# Nanobody replacements against a DUF2835 protein

The surface covered by this nanobody lay on a DUF2835 domain-containing protein from Gammaproteobacteria. It spanned a short helix and neighboring strands, mixing hydrophobic side chains with arginine and lysine. All complexes were modeled, so the structures and binding outcomes are predictions, not measurements.

Target sequence: MQKMRFSLSISTEQYQAYYQGAAKFVRVQTEDGRTLKFPASELQKYVSHEGIQGRFEIIFDDQHKLVRLDRL

Starting nanobody: QVQLQQSGGGLVQAGGSLRLSCAASGRTSSVYWMGWFRQAPGKEREFVGGIDLVTGSTTYADSVRGRFTISRDDAKATVYLQMNSLKPEDTAVYYCATERPSDSDLEFVTPEIWGQGTQVTVSS

Predicted complex (target, then binder):
């Protein structure tokens, strides 16, 4: 099990770009300095009038399967 | 199938500015992310900043935040690094890089396609 944390601050319009184009994945900078790619749909439950704002924790297994995504 | 051609760079006095360019060719429609990296003599290559080419969202290493700006020209398939307020510590070979296309659901982005590098030298 791996836990990664990242912050994200994108507008609603920026998030919608993932659904309007061919790209399915969001790319975020983890706090350890790497870039993590995962399905943009996993962030849908955090969308508000302000887009997606906050610090998140993503947990995935050794097979790189998503276990949980939480807003901290 | 994607090639990255860099341009810009050179010698500049401390406090000066330079703009680096990274032009993609080949199958550029699958390029969703671009990163800038640098390597100073005797040091490991370090991340400078990156751009999500879907949204235009940018991120920067702490050492360059507020001084460097990444932008793009989608019509030219080109990403730029505008470097302002340059310091001697910014002296390095600068590289742009992108990931190889992948449909994996979750993974770390690994820069696998690299530009040729361009020297930036900042004199005091």

Numbering is sequential along each chain and follows no antibody scheme. Each mutant was built on and compared with the reference, meaning the best design up to that point.

## 1. Positions 103, 105, 106 and 109

Four CDR3 replacements, D to E at position 103, D to S at 105, L to F at 106 and V to P at 109, were predicted to weaken binding. Unlike leucine, F106 missed target L36 and F60, though it reached P39. Proline, which lacks an amide hydrogen, lost the backbone hydrogen bond from V109 to target T35. Either loss could have mattered. E103 made no stable contact, while S105 rested on target P39.

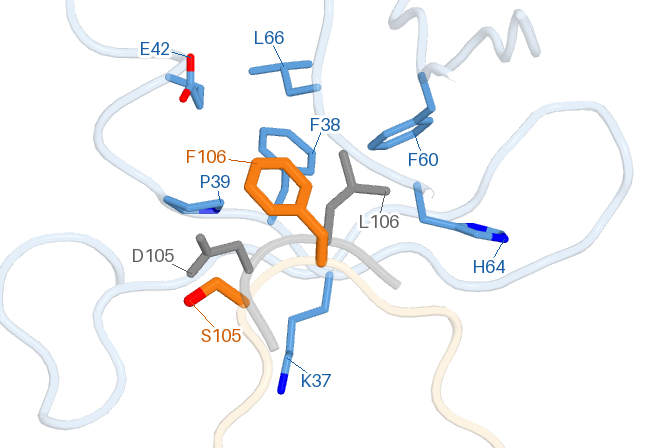
L to F at position 106 and D to S at 105 near target F38, P39 and L66, with old side chains gray, new ones orange and target residues blue. Each close-up shows one of several predicted models, with close polar atoms joined by dashes; the discussion ignores those that don't recur across predictions.

## 2. Positions 32, 55, 104 and 105

Predicted affinity increased with Y to N at position 32 (CDR1), T to I at 55 (CDR2), and S to G at 104 and D to S at 105 (CDR3). I55 kept threonine's contacts with Q14 and Y18 on the target helix, offering a more hydrophobic surface. N32 gave up tyrosine's packing against target A23 and R27, G104 lost a hydrogen bond to target K37, and position 105 stayed peripheral.

Target K37 also switched its salt bridge from binder E107 to E99, and binder L106 reached target I58. No single replacement could be credited, and all four entered the reference.

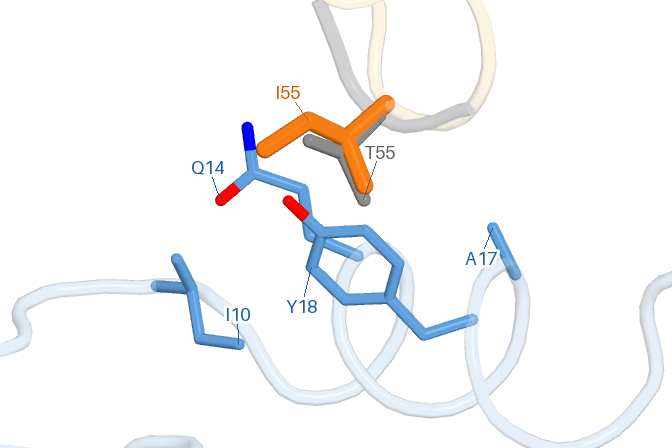
T to I at position 55, with target I10, Q14, A17 and Y18.

## 3. Position 52

D to Y at position 52, in CDR2, was predicted to be severely damaging. Aspartate had hydrogen-bonded to target Y18, whereas tyrosine lay against target R27, and binder V54 left the helix for target A23. The bulky ring probably could not fit where the short acid had anchored the loop.

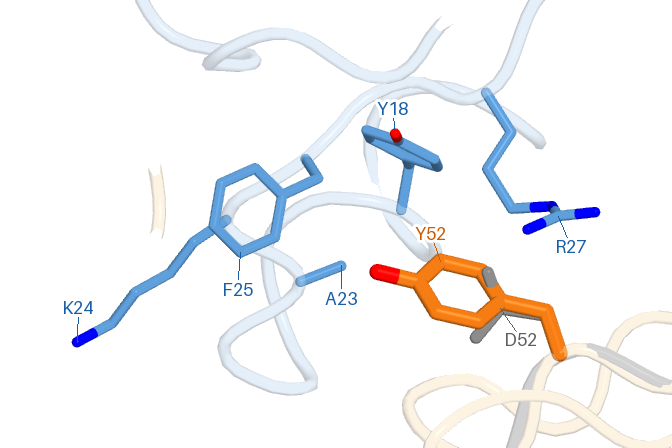
D to Y at position 52 near target Y18, A23 and R27, with the old binder laid onto the new pose.

## 4. Position 99

With E to I at position 99, in CDR3, predicted affinity decreased sharply. Glutamate had formed salt bridges with target R27 and K37, which isoleucine cannot do. The mutant had no reliable binding mode, suggesting that this charge pairing helped position the nanobody.

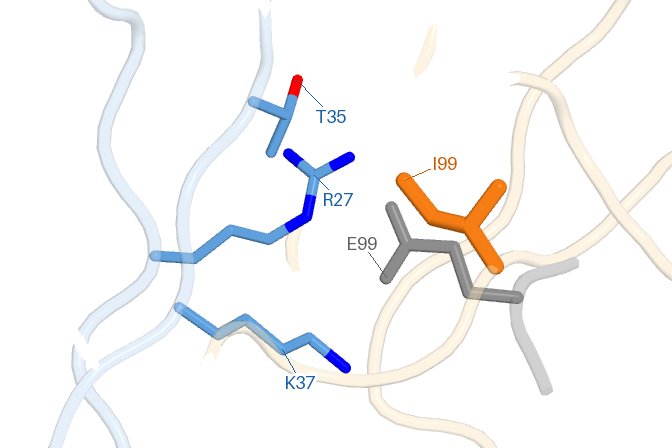
E to I at position 99 with target R27, T35 and K37, the mutant laid onto the earlier pose.

## 5. Position 108

The predicted effect of F to E at position 108, in CDR3, was strongly negative. Phenylalanine had nestled against target M4, R34, L36 and F60. Glutamate kept only R34, forming a salt bridge, and binder L106 also lost target L36. The ion pair apparently could not repay the lost hydrophobic packing.

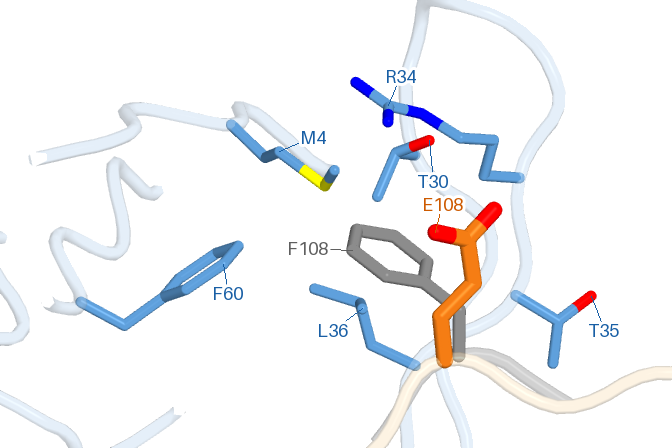
F to E at position 108, with target M4, R34, L36 and F60.

## 6. Position 102

S to M at position 102, in CDR3, was predicted to be advantageous. Serine had touched target F25, and methionine extended that contact to K37. Its long, flexible side chain plausibly suited both the aromatic ring and the lysine's hydrocarbon stem. This mutant became the reference.

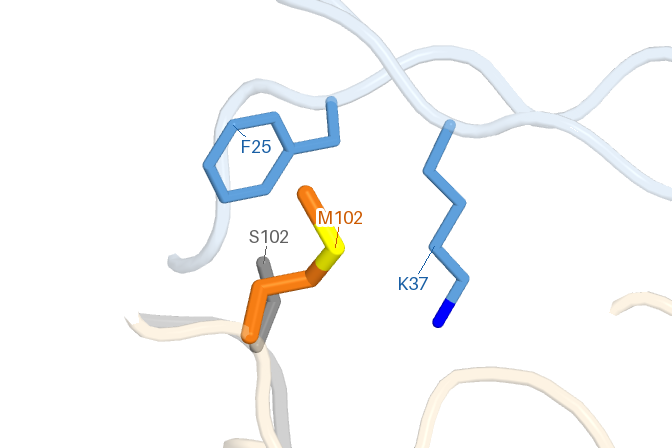
S to M at position 102, with target F25 and K37.

## 7. Positions 29, 106, 107 and 108

The mutant with S to A at position 29 (CDR1), plus L to I at 106, E to N at 107 and F to L at 108 (CDR3), underperformed in silico. I106 retained leucine's partners, N107 kept the backbone bond to target K37, and both added hydrogen bonds to target H64. A29 only grazed target A22. The smaller L108 no longer reached target F60, a possible but untested cause.

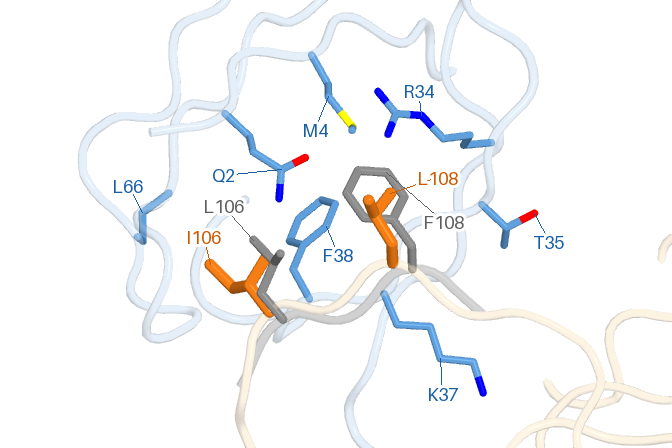
L to I at position 106 and F to L at 108, with target M4, R34, F38 and L66.

## 8. Position 106

L to D at position 106 was predicted to weaken binding drastically. This CDR3 leucine had sat among target L36, F38, I58, F60 and L66, and aspartate left the complex without a dependable model. Burying a carboxylate among those nonpolar side chains would likely be costly.

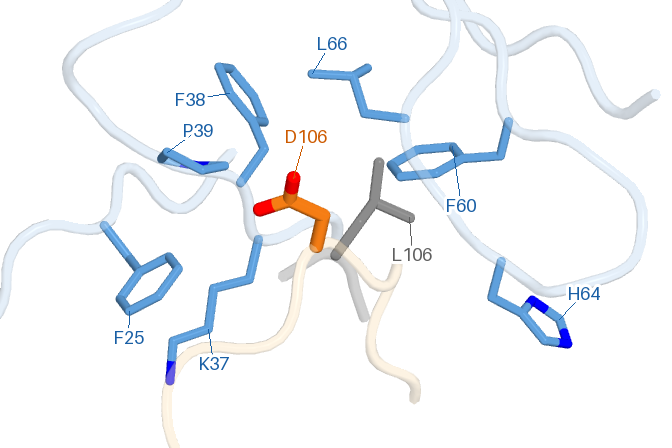
L to D at position 106, with target F38, F60 and L66.

## 9. Position 32

N to E at position 32, in CDR1, was predicted to be tolerated, with no clear change. Asparagine had only brushed target A23, while glutamate formed a salt bridge with target K37. That lysine already paired with binder E99, so another acid may have added little. The reference kept N32.

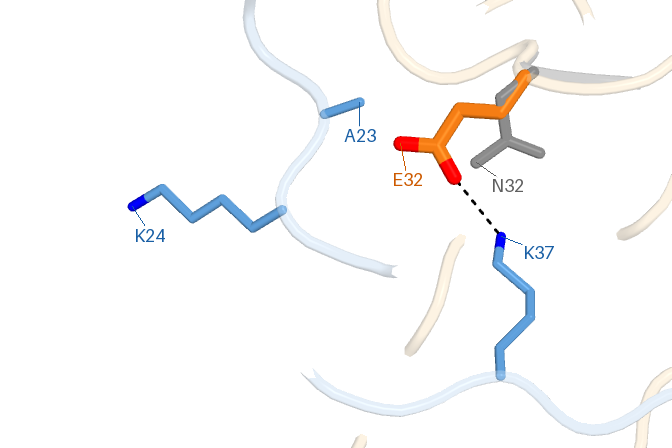
N to E at position 32, with target A23, K24 and K37.

## 10. Position 106

Predicted affinity decreased with L to Y at position 106, in CDR3. Tyrosine added contacts with target P39 and K65 and hydrogen bonds to E42 and H64, but lost L36. Phenylalanine had also missed target L36 in the first mutant, hinting that leucine's shape fitted this patch better than a ring.

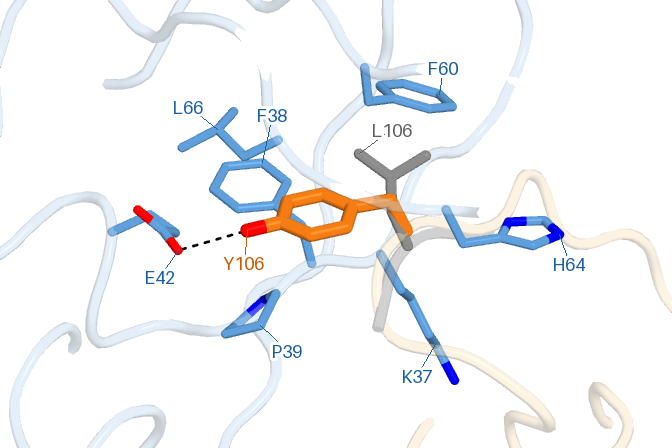
L to Y at position 106, with target F38, P39, E42 and H64.

## 11. Position 104

G to E at position 104, in CDR3, was predicted to be highly damaging. Glycine had skimmed target F25, and glutamate packed against it, so the contacts did not explain the drop. The loop may have needed a small or flexible residue here.

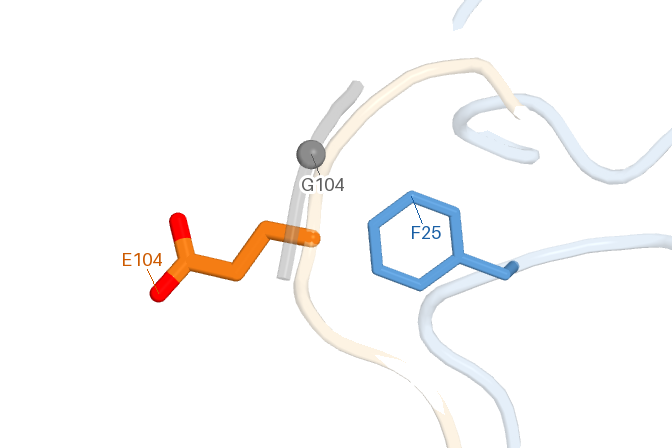
G to E at position 104, with target F25.

## 12. Positions 54, 55, 106 and 107

Combining V to I at position 54 and I to S at 55 (CDR2) with L to D at 106 and E to M at 107 (CDR3) had a strongly negative predicted effect. No credible pose emerged. The original residues had covered the target's helix and hydrophobic patch and bonded to its K37 backbone. D106 had been very damaging alone, so the other replacements could not be judged.

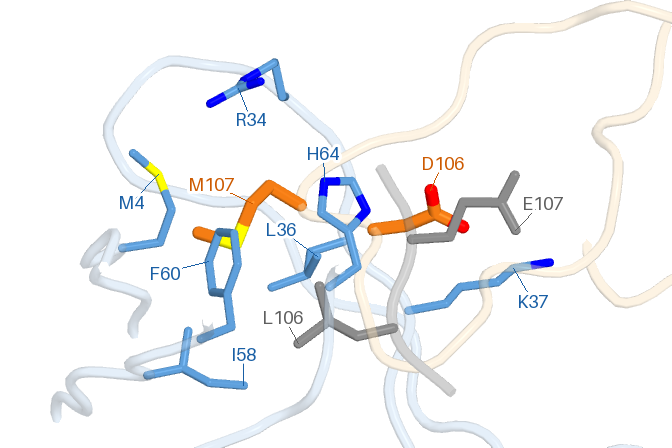
L to D at position 106 and E to M at 107 near target L36, K37 and F60, the mutant laid onto the earlier pose.

## 13. Position 55

I to W at position 55, in CDR2, underperformed in silico. Isoleucine had lain against target Q14 and Y18. Tryptophan kept Q14 and reached E13 and A17, but lost Y18. The indole was probably too large for the same spot on the helix.

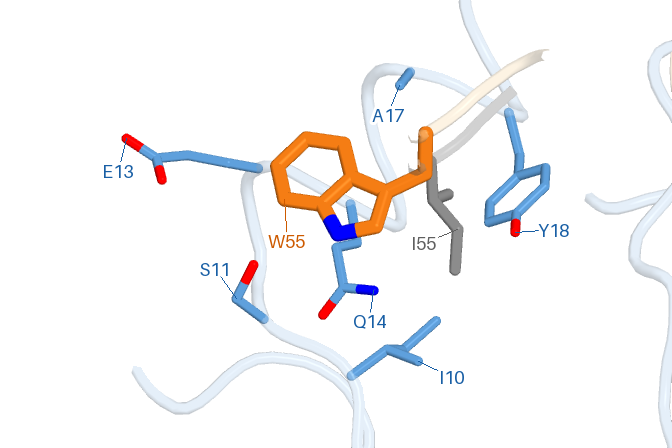
I to W at position 55, with target E13, Q14, A17 and Y18.

## 14. Positions 33, 102, 105 and 109

Predicted affinity decreased steeply with W to Y at position 33 (CDR1), and M to W at 102, S to M at 105 and V to D at 109 (CDR3). The mutant could not be placed with confidence. Previously, W33 had leaned on target R27, M102 on F25 and K37, and V109 on T35 and K37, while S105 made only glancing contacts. Added bulk or charge might have disrupted this packing, but no cause was isolated.

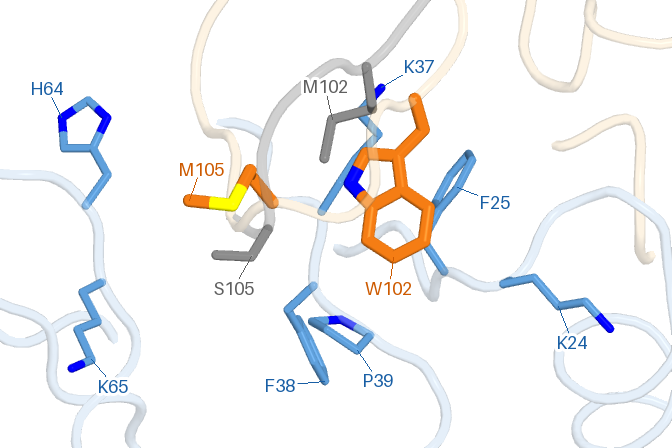
M to W at position 102 and S to M at 105, with target F25, K37 and P39.

## 15. Positions 29, 99, 106 and 108

S to P at position 29 (CDR1), together with E to M at 99, L to I at 106 and F to M at 108 (CDR3), was predicted to weaken binding greatly. The pose was too uncertain to interpret. S29 had lacked a stable contact, but the other replacements altered the hydrophobic anchors and removed the acid paired with target R27 and K37. Judging from the fourth mutant, that last change might have sufficed.

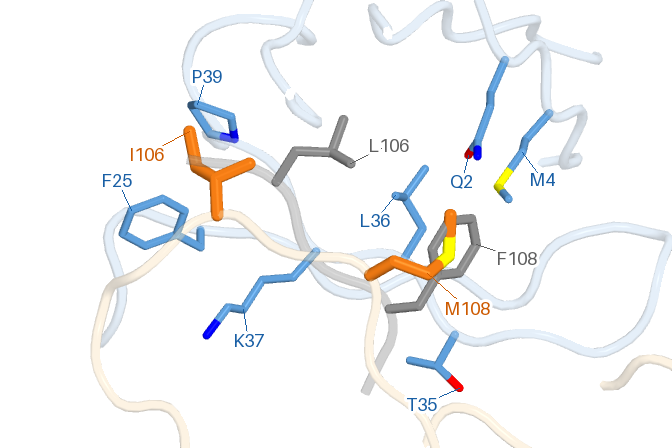
L to I at position 106 and F to M at 108, with target M4, L36 and K37.

## 16. Positions 52, 54, 104 and 107

The mutant carrying D to N at position 52 and V to P at 54 (CDR2), with G to L at 104 and E to Y at 107 (CDR3), underperformed badly in silico. It yielded no trustworthy complex. D52 and V54 had held the target helix, and E107 had paired with the backbone of target K37. Positions 52 and 104 had each proved sensitive alone, but the individual effects here stayed unresolved.

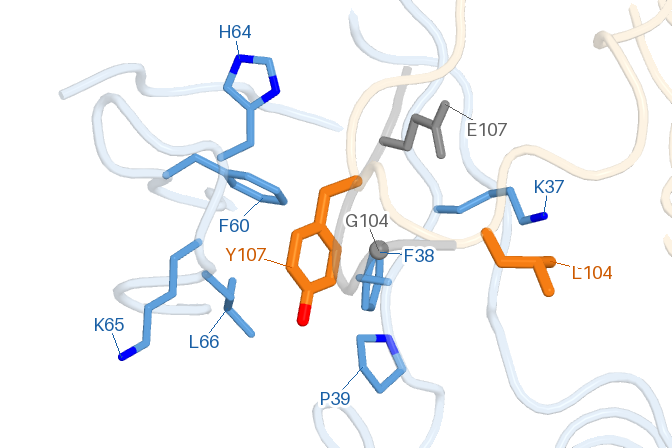
E to Y at position 107 and G to L at 104, with target K37, F38 and H64.

## What the predictions favored

The best design was the sixth mutant, carrying N32, I55, M102, G104 and S105. It had a confidently modeled interface and far outperformed the starting nanobody in silico.

Final sequence: QVQLQQSGGGLVQAGGSLRLSCAASGRTSSVNWMGWFRQAPGKEREFVGGIDLVIGSTTYADSVRGRFTISRDDAKATVYLQMNSLKPEDTAVYYCATERPMDGSLEFVTPEIWGQGTQVTVSS

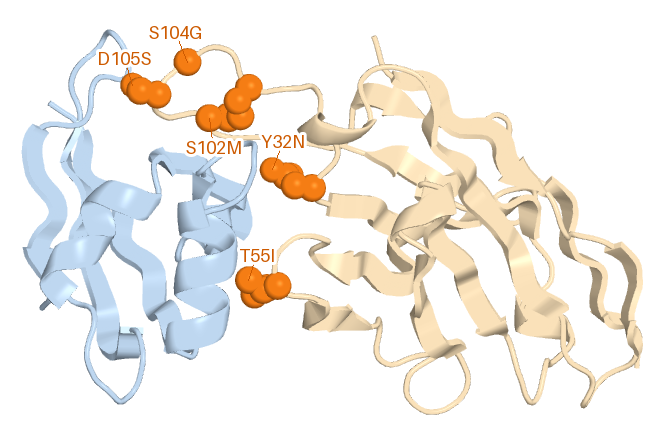
The final complex, with the target pale blue, the binder pale orange and side chains differing from the start as orange spheres.

In CDR3, the predictions favored leucine at 106 and phenylalanine at 108 on the hydrophobic patch around target L36 and F60. They also favored an acid at 99 for target R27 and K37, methionine at 102 against target F25 and K37, and glycine at 104. Binder E107 and V109 supplied backbone bonds to the target strand, although neither was varied alone.

On the target helix, the preferred arrangement was a short hydrogen-bonding acid at binder position 52, with medium-sized hydrophobic residues at 54 and 55, all contacting target Y18.

The models disfavored acids at binder positions 104, 106 and 108, large rings at 52, 55 and 106, and loss of the charge at 99. New salt bridges or hydrogen bonds did not improve predicted affinity when they came at the expense of hydrophobic fit.